Engineer: The surface this minibinder covers is a patch of strands, loops and neighbouring helices on a flavin reductase from Actinomycetes.

The target sequence is: MSDLRSIMRHFATGVCIVTTYTEQPDGRRHDAVTVNSFTSMSLDPPLVSVCLRADSRFLADMLHSGVCAVSILAAGGEQLARSLARTRDARDTAVQDLPARPGGLTGALVLDAAGWVECKVRDHVTVGDHVLVISEVLAAGSDDDRDPLIFLRGGFHTLEG

The starting binder is: SDPYERYGQIAKQPGDDGPDPAVTREQIADTKRQLANPDLSKNDREFLETQLRVLQKKLKALQ

A model of the two together, with the target as the first chain:
């Protein structure tokens, strides 16, 4: 019988970057990670979710700061997605050089993307070895002319093929 | 092989800090400090307990 990983390879997703920051004695330290677990949960109130491993320092930072932003990557964002899917030490330079702006409501970094939201964390639910983080959308925007980046069967794709 | 071939996740799992036992020990210590707070919500306690369990399993596998 196929394991769950091999089954889920057939479930196409978008590709998102989730950002947060912590306040350190020497200033704000941003972090950013690639996820494909971004989901719309409610329209009223406007709620979204992401699901992250329980041992993630990014998750711990996000729950501590109480804010995040999510940027839905457009086609052409494959290298950025790969760079921010690495371990924390391996992605640190890519985060420092990230072409992004602080969101006006949260300060969390918003990338040049097909769509984005700024959020405050509302709640979290532990599910096995992951945590589902539920957040309220405070601001949102999109560039409707851009096609999304697709993740399917371990690879990146576009709507053109 | 392609290091990004994982279930539903791109490359290594997002937020995974790798197999460095020193980093893992630091995370365990920090998680234990947070668990000492008697005022944790049910959800915060469950998260921290799960985080600790996963980190301890990870550390044992590295030794």
């Amino acid at each position: 019988m196929s394991d769950l990983r091999s089954i889920m390879r057939h479930f196409a997703t978008g590709v998102c970057i989730v950002t947060t920051y912590t306040e350190q004695p020497d200033g704000r330290r941003h972090d950013a990670v690639t996820v494909n677990s971004f989901t719309s949960m409610s329209l009223d109130p406007p709620l979204v979710s992401v699901c992250l491993r329980a041992d993630s320092r990014f998750l711990a930072d996000m729950l501590h700061s109480g804010v995040c932003a999510v940027s839905i990557l457009a086609a052409g964002g494959e290298q950025l997605a790969r760079s921010l899917a690495r371990t924390r030490d391996a992605r640190d330079t890519a985060v420092q050089d990230l072409p992004a702006r602080p969101g006006g409501l949260t300060g969390a970094l918003v990338l040049d993307a097909a769509g984005w939201v700024e959020c405050k964390v509302r709640d979290h639910v532990t599910v096995g070895d992951h945590v589902l983080v539920i957040s309220e959308v405070l601001a949102a925007g999109s560039d409707d002319d851009r096609d999304p980046l697709i993740f399917l069967r371990g690879g990146f794709h576009t709507l053109e093929g | 092989s392609d290091p990004y071939e994982r279930y539903g996740q791109i490359a290594k799992q997002p937020g995974d800090d790798g197999p460095d036992p020193a980093v893992t020990r630091e995370q365990i210590a920090d998680t234990k400090r947070q668990l000492a707070n008697p005022d944790l919500s049910k959800n915060d306690r469950e998260f921290l307990e799960t985080q600790l369990r996963v980190l301890q399993k990870k550390l044992k596998a590295l030794q």

How do they meet?

Analyst: The binder's third helix makes most of the contacts, with others from its first two helices and the long loop between them. All structures and binding effects here are computed, so they are plausible estimates rather than measurements. Each step is compared with the working design, the best so far.

Engineer: What does Ile10Pro + Glu46His do? Ile10, in the loop, has no steady partner, while Glu46, in the third helix, rests on target Thr126.

Analyst: Predicted binding is reduced, and the binder has no reliable placement. Proline may restrict the loop, or histidine may suit Thr126 less well; their effects cannot be separated.

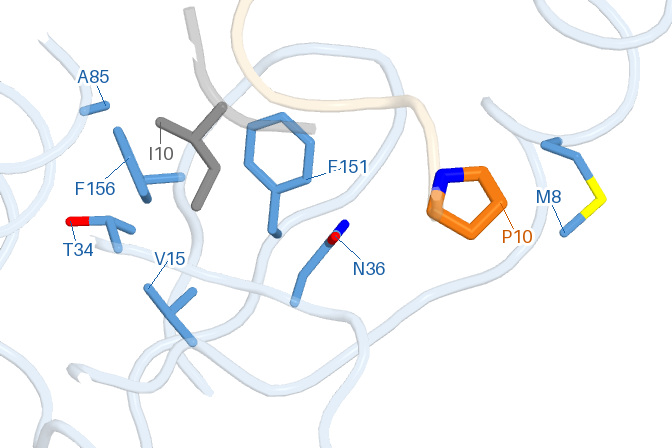
Ile10Pro near target Thr34 and Asn36, with the old side chain gray, the new one orange and target residues blue. In every panel, a dashed line is a polar contact in that particular model; the text follows the consensus of the predictions, so the two can differ.

Engineer: Asn43, in the third helix, hydrogen-bonds to target Asp123 and His124. What about Asn43Gln?

Analyst: It reduces predicted binding and leaves the complex uncertain. Glutamine keeps the amide but adds a carbon, probably overshooting those partners.

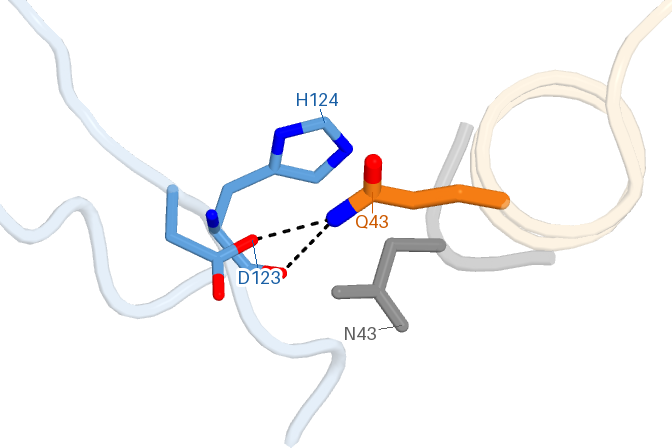
Asn43Gln beside target Asp123 and His124.

Engineer: And Asn43Glu, facing the same pair?

Analyst: Predicted binding is greatly reduced, with no dependable pose. Besides being longer, glutamate lacks a side-chain hydrogen-bond donor and may repel target Asp123.

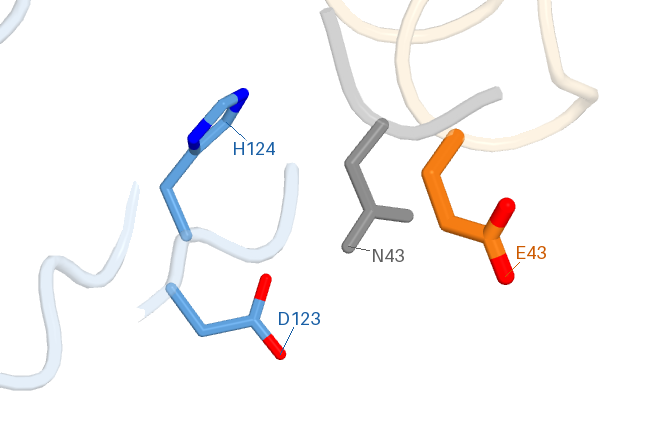
Asn43Glu beside target Asp123 and His124.

Engineer: Next is Gln27Glu + Val54Asn. Gln27, in the second helix, hydrogen-bonds to the backbone of target Asp55 and touches target Arg57. Val54, in the third, lies against Asp55.

Analyst: The pair sharply reduces predicted binding, and no clear arrangement emerges. An acid near Asp55 or the loss of valine's packing could be responsible.

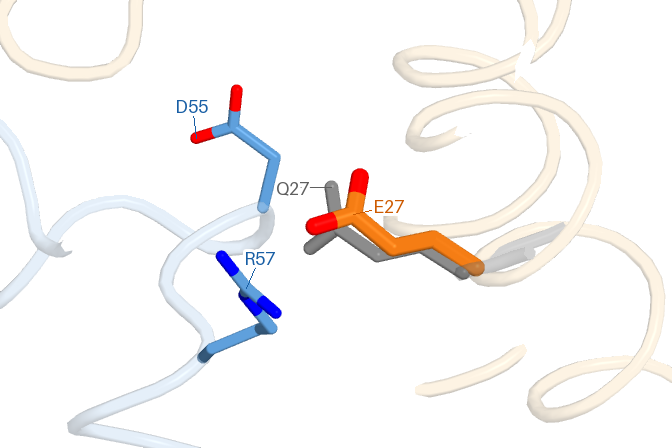
Gln27Glu with target Asp55 and Arg57.

Engineer: Gln51, in the third helix, touches target Ala54 and hydrogen-bonds to its backbone. How does Gln51Arg fare?

Analyst: Predicted binding is improved, and Arg51 enters the working design. It bonds to the backbones of target Ala54, Asp55 and Ser56, although binder Gln27 loses its bond to Asp55. Arginine's reach and multiple donors likely suit this run of carbonyls.

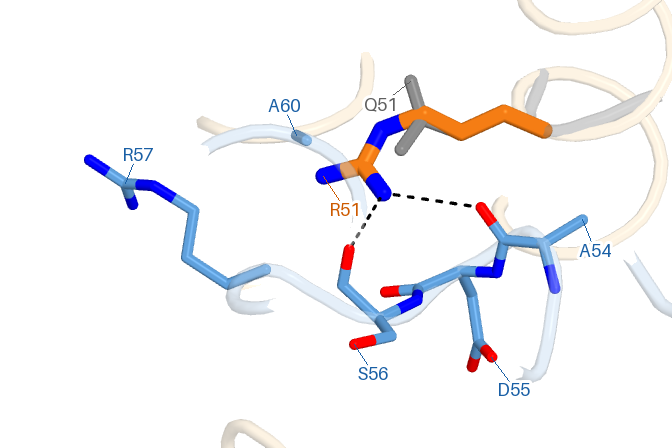
Gln51Arg with target Ala54, Asp55 and Ser56.

Engineer: What about Tyr4Phe, in the first helix? Tyr4 touches target Arg82 in the starting design but has no steady contact now.

Analyst: Predicted binding is essentially unchanged, so tyrosine stays. Phenylalanine finds no lasting partner either, suggesting the hydroxyl matters little in this pose.

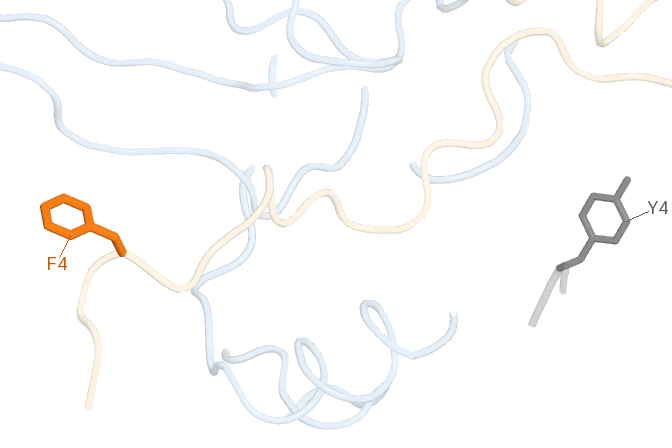
Tyr4Phe, with no target residue close enough to draw.

Engineer: And Tyr4Phe + Phe47Tyr? Tyr4 is still unengaged. Phe47, in the third helix, nestles against target Leu59, Leu63 and Val131, its backbone bonding to target Thr126.

Analyst: Here predicted binding is greatly reduced, and the binder's position is unresolved. Since Tyr4Phe alone is neutral, suspicion falls on Phe47Tyr.

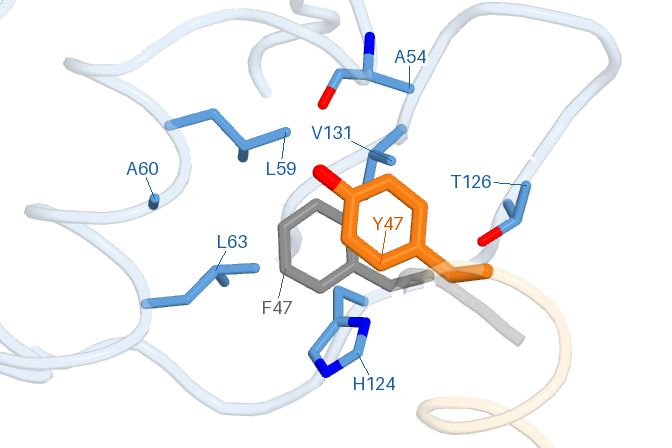
Phe47Tyr among target Leu59, Leu63, Thr126 and Val131.

Engineer: What does Phe47Tyr do alone against that patch?

Analyst: It too greatly reduces predicted binding, leaving no trustworthy pose. The likely cost is burying a polar hydroxyl among hydrophobic side chains.

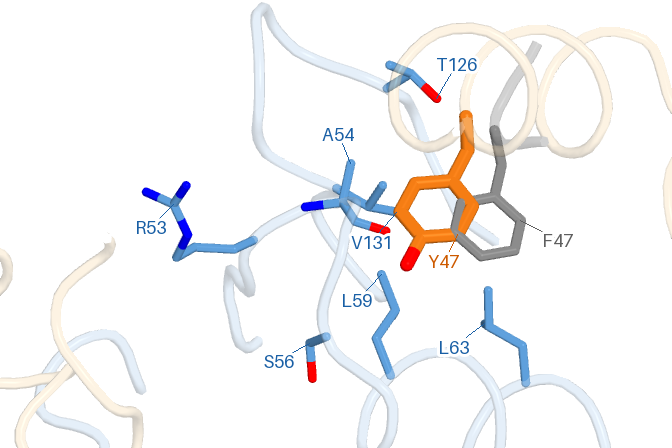
Phe47Tyr with target Ala54, Leu59, Leu63 and Val131.

Engineer: Consider Asp17Gln + Arg51Ile. Loop residue Asp17 grazes target Arg57, Thr87 and Arg88, while Arg51 holds the target backbone from Ala54 to Ser56.

Analyst: Predicted binding is strongly reduced, without a convincing complex. Isoleucine cannot make arginine's side-chain hydrogen bonds, though removing an acid near target arginines may also contribute.

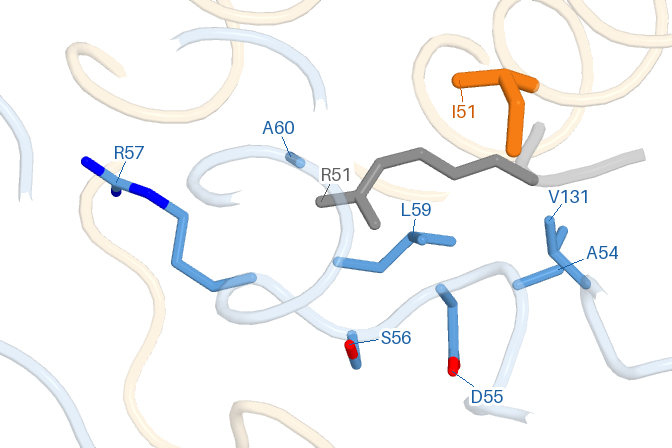
Arg51Ile with target Ala54, Asp55 and Ser56.

Engineer: How about Ile10Asn + Pro14Phe, both in the loop? Ile10 only brushes target Thr34 and Asn36, and Pro14 skims target Arg53.

Analyst: Together they improve predicted binding, and both are kept. Asn10 touches target Leu4 and Met8. Phe14 lies against target Thr34, Val35, Asn36, Ala85 and Phe151, pairing backbones with Thr34. Binder Lys12 gains backbone bonds to target Asn36 and Ser37, while binder Asp16 leaves target Ser56. The ring may anchor the loop, but neither replacement is tested alone.

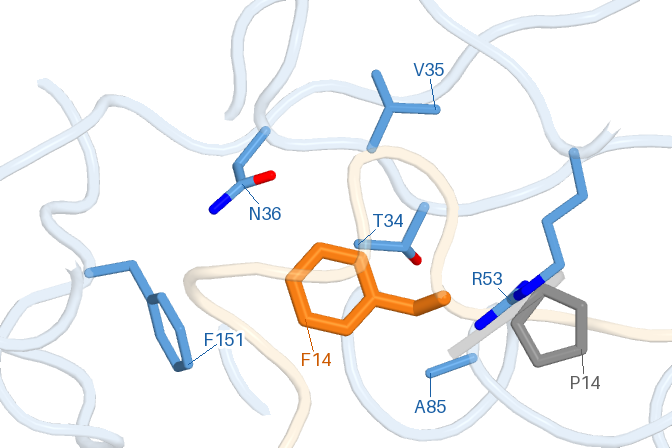
Pro14Phe among target Thr34, Val35, Asn36, Ala85 and Phe151.

Engineer: Then Asn10Glu + Glu46Asn? Asn10 meets target Leu4 and Met8, and Glu46 still rests on target Thr126.

Analyst: That leaves predicted binding about unchanged, and neither is adopted. Glu10 keeps the same partners, while Asn46 hardly reaches Thr126. Both positions seem to allow some polar variation, unless the effects cancel.

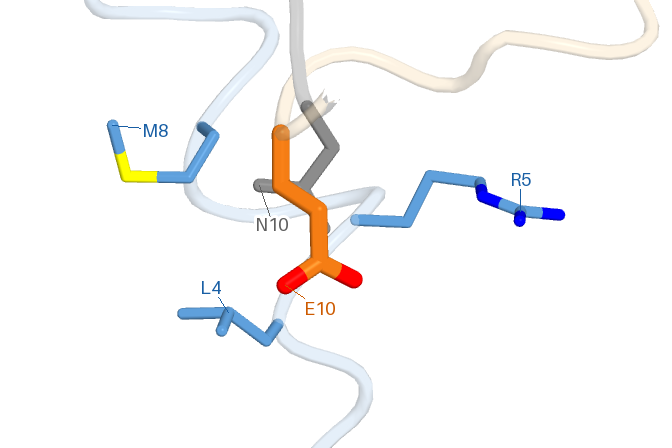
Asn10Glu with target Leu4, Arg5 and Met8.

Engineer: Gly15, in the loop, lightly contacts target Thr34, Arg53, Leu84, Ala85, Arg86 and Arg91. What happens with Gly15Tyr?

Analyst: Predicted binding is greatly reduced. Tyr15 only grazes target Arg53. Binder Tyr7 gains contact with target Ala85, but binder Tyr4 leaves target Phe156, and the loop loses bonds to target Asn36 and Ser56. The bulky ring probably displaces the loop.

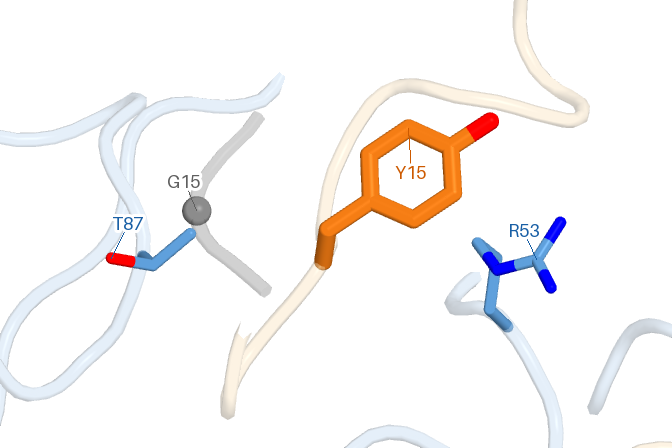
Gly15Tyr with target Arg53 and Thr87.

Engineer: What of Gln9Ala + Ala11Asn? In the loop, Gln9 lies against target Met8, Arg9 and Phe151, and Ala11's backbone bonds to target His130.

Analyst: With predicted binding roughly unchanged, the working design stands. Ala9 retains only Met8, and Asn11 just brushes target Arg53 and His130. The contacts don't explain why those losses cost so little.

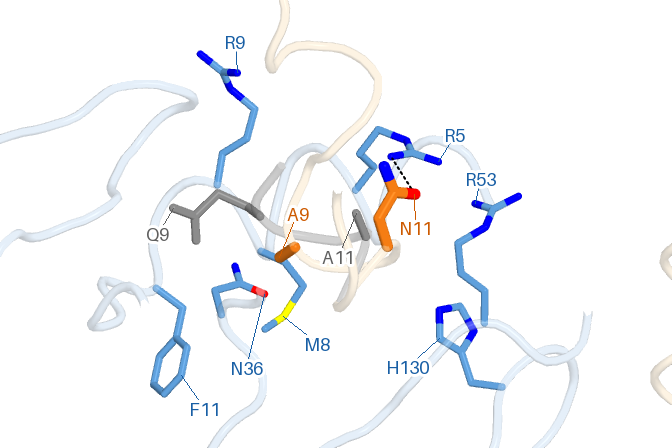
Gln9Ala + Ala11Asn with target Met8, Arg9, Arg53 and His130.

Engineer: Lys12 lies along target Ser37, Cys51 and His130, with backbone bonds to target Asn36 and Ser37. What does Lys12Arg do?

Analyst: Predicted binding is effectively unchanged, so lysine remains. Arginine preserves those contacts, and both it and binder Gln9 add a backbone bond to Asn36. Either long, flexible, positive side chain appears to serve.

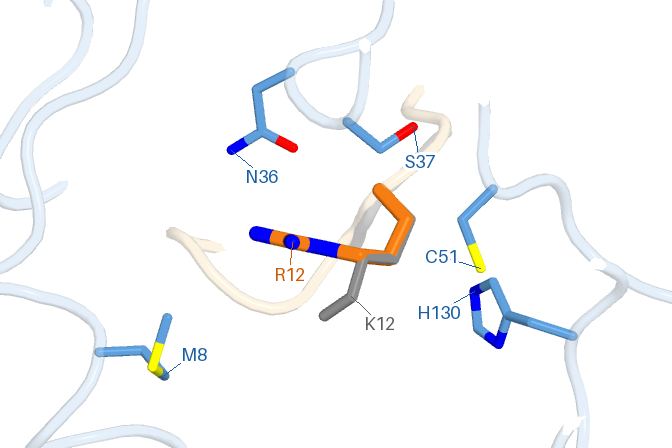
Lys12Arg with target Asn36, Ser37, Cys51 and His130.

Engineer: And Gln13Val next door? Gln13 touches target Leu52 and Arg53, hydrogen-bonding to the latter's backbone and to target Ser56.

Analyst: Predicted binding is heavily reduced, and the pose becomes uncertain. Short, branched valine has no amide for those bonds, which probably help seat the loop.

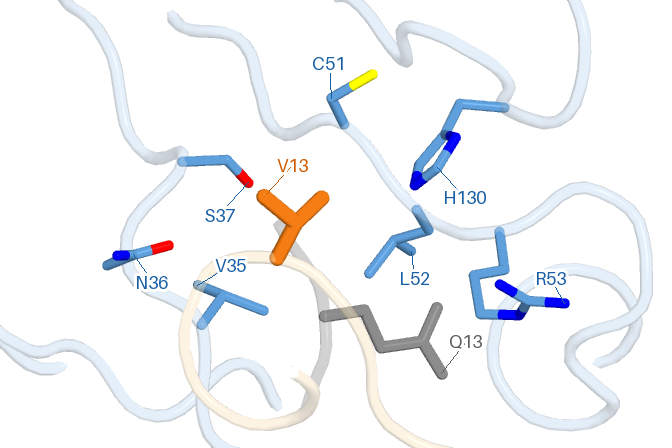
Gln13Val near target Cys51, Leu52 and Arg53.

Engineer: Tyr4 now contacts target Ala85, Phe151 and Phe156. How does Tyr4Phe fare in this setting?

Analyst: It greatly improves predicted binding and joins the working design. Phe4 keeps those partners and adds target Thr34, Ala81 and Arg82. Binder Gln9 gains a backbone bond to target Asn36, while binder Asp17 leaves target Ser56. With the ring now in a largely hydrophobic site, shedding the hydroxyl plausibly lets it settle closer. A replacement's value can depend on the rest of the design.

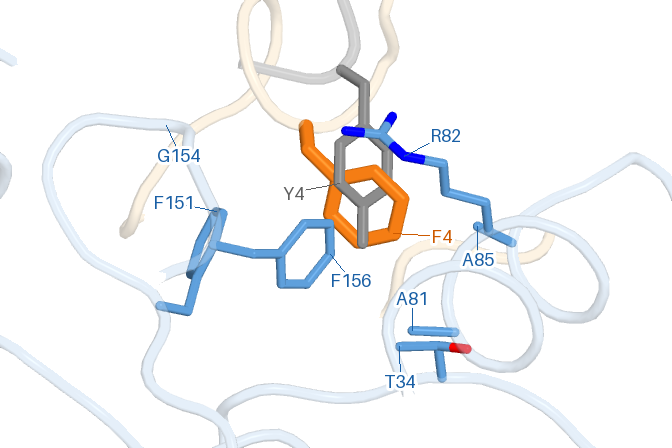
Tyr4Phe among target Thr34, Ala81, Arg82, Ala85, Phe151 and Phe156.

Engineer: What about Lys12Tyr, where lysine meets target Asn36, Ser37, Cys51 and His130?

Analyst: Predicted binding is reduced. Tyrosine makes the same contacts, so they offer no explanation, although binder Gln27 loses a bond it had regained to target Asp55. Charge or flexibility may matter here.

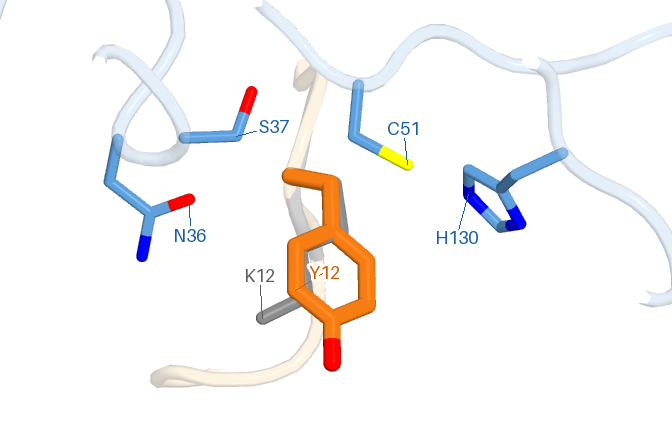
Lys12Tyr with target Asn36, Ser37, Cys51 and His130.

Engineer: Take Gly15Gln + Arg53Ser. Gly15's backbone now bonds to target Arg53, while the binder's own Arg53, in the third helix, skims target Gly128.

Analyst: This step greatly reduces predicted binding. Gln15 reaches target Val33, Leu52 and Ser56 and bonds to target Arg53's backbone; Ser53 has no steady partner. Binder Phe4, Gln9 and Asn10 lose contacts with target Thr34, Phe11 and Met8, respectively. A side chain at 15 may again shift the loop, though Arg53Ser could share the blame.

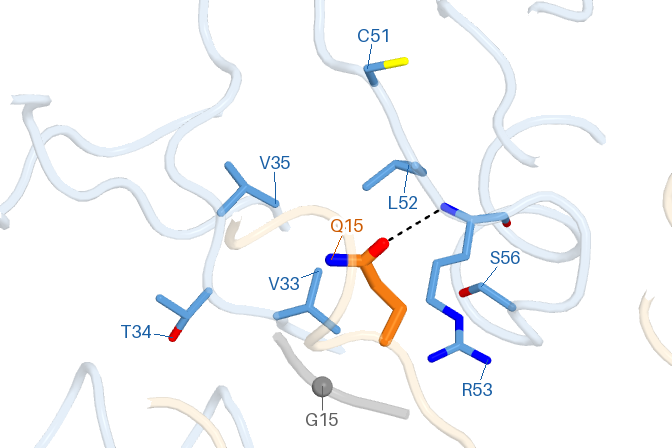
Gly15Gln with target Val33, Leu52, Arg53 and Ser56.

Engineer: Asp17 now rests against target Arg57 and bonds to its backbone. What follows from Asp17His?

Analyst: Predicted binding is sharply reduced. His17 merely grazes target Asp55 and Thr87, binder Phe4 leaves target Ala81, and binder Asp16 loses a bond to target Arg91. A small acid probably suits Arg57's backbone and positive charge better.

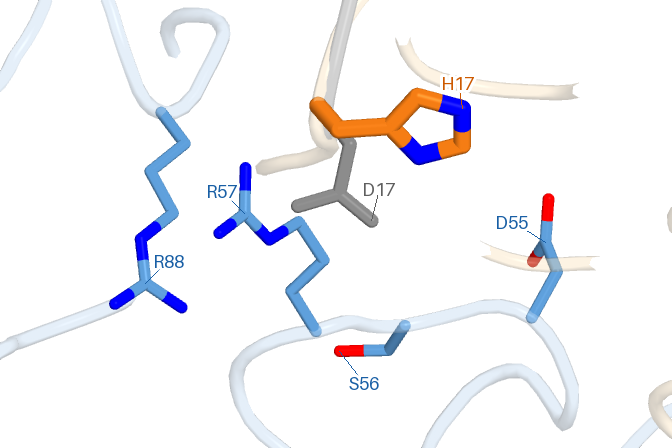
Asp17His with target Asp55, Ser56, Arg57 and Arg88.

Engineer: Which design ranks highest overall?

Analyst: The one carrying Tyr4Phe + Ile10Asn + Pro14Phe + Gln51Arg, with a confidently modelled interface and predicted binding greatly improved over the start.

Its sequence is: SDPFERYGQNAKQFGDDGPDPAVTREQIADTKRQLANPDLSKNDREFLETRLRVLQKKLKALQ

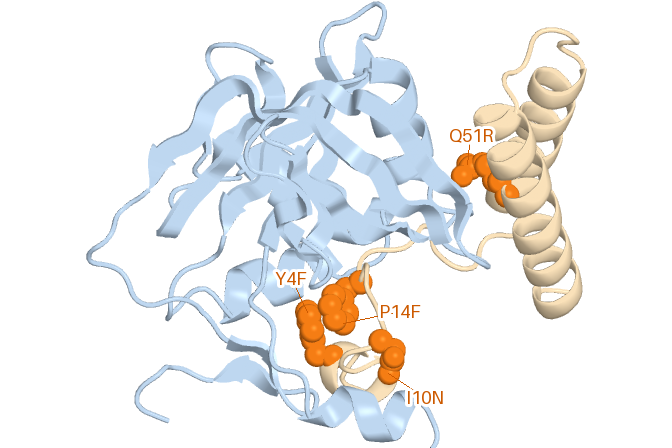
The whole final complex, with the target pale blue, the binder pale orange and side chains that differ from the start as orange spheres.

Engineer: What does this target want from a binder?

Analyst: The predictions favor phenylalanines on two hydrophobic patches: binder positions 4 and 14 around target Ala85 and Phe151, and position 47 against target Leu59, Leu63 and Val131. The evidence for Phe14 comes only alongside Asn10.

They also favor polar side chains that reach target backbone, namely binder Gln13, Asp17, Asn43 and Arg51, along with lysine or arginine at 12 and glycine at 15. Binder positions 9, 10, 11 and 46 appear more tolerant, judging from paired replacements.

They argue against tyrosine at 12 or 47, or at 4 once that ring is seated, and against bulk at 15, longer side chains at 43, and stripping the hydrogen-bonding groups from 13, 17 or 51.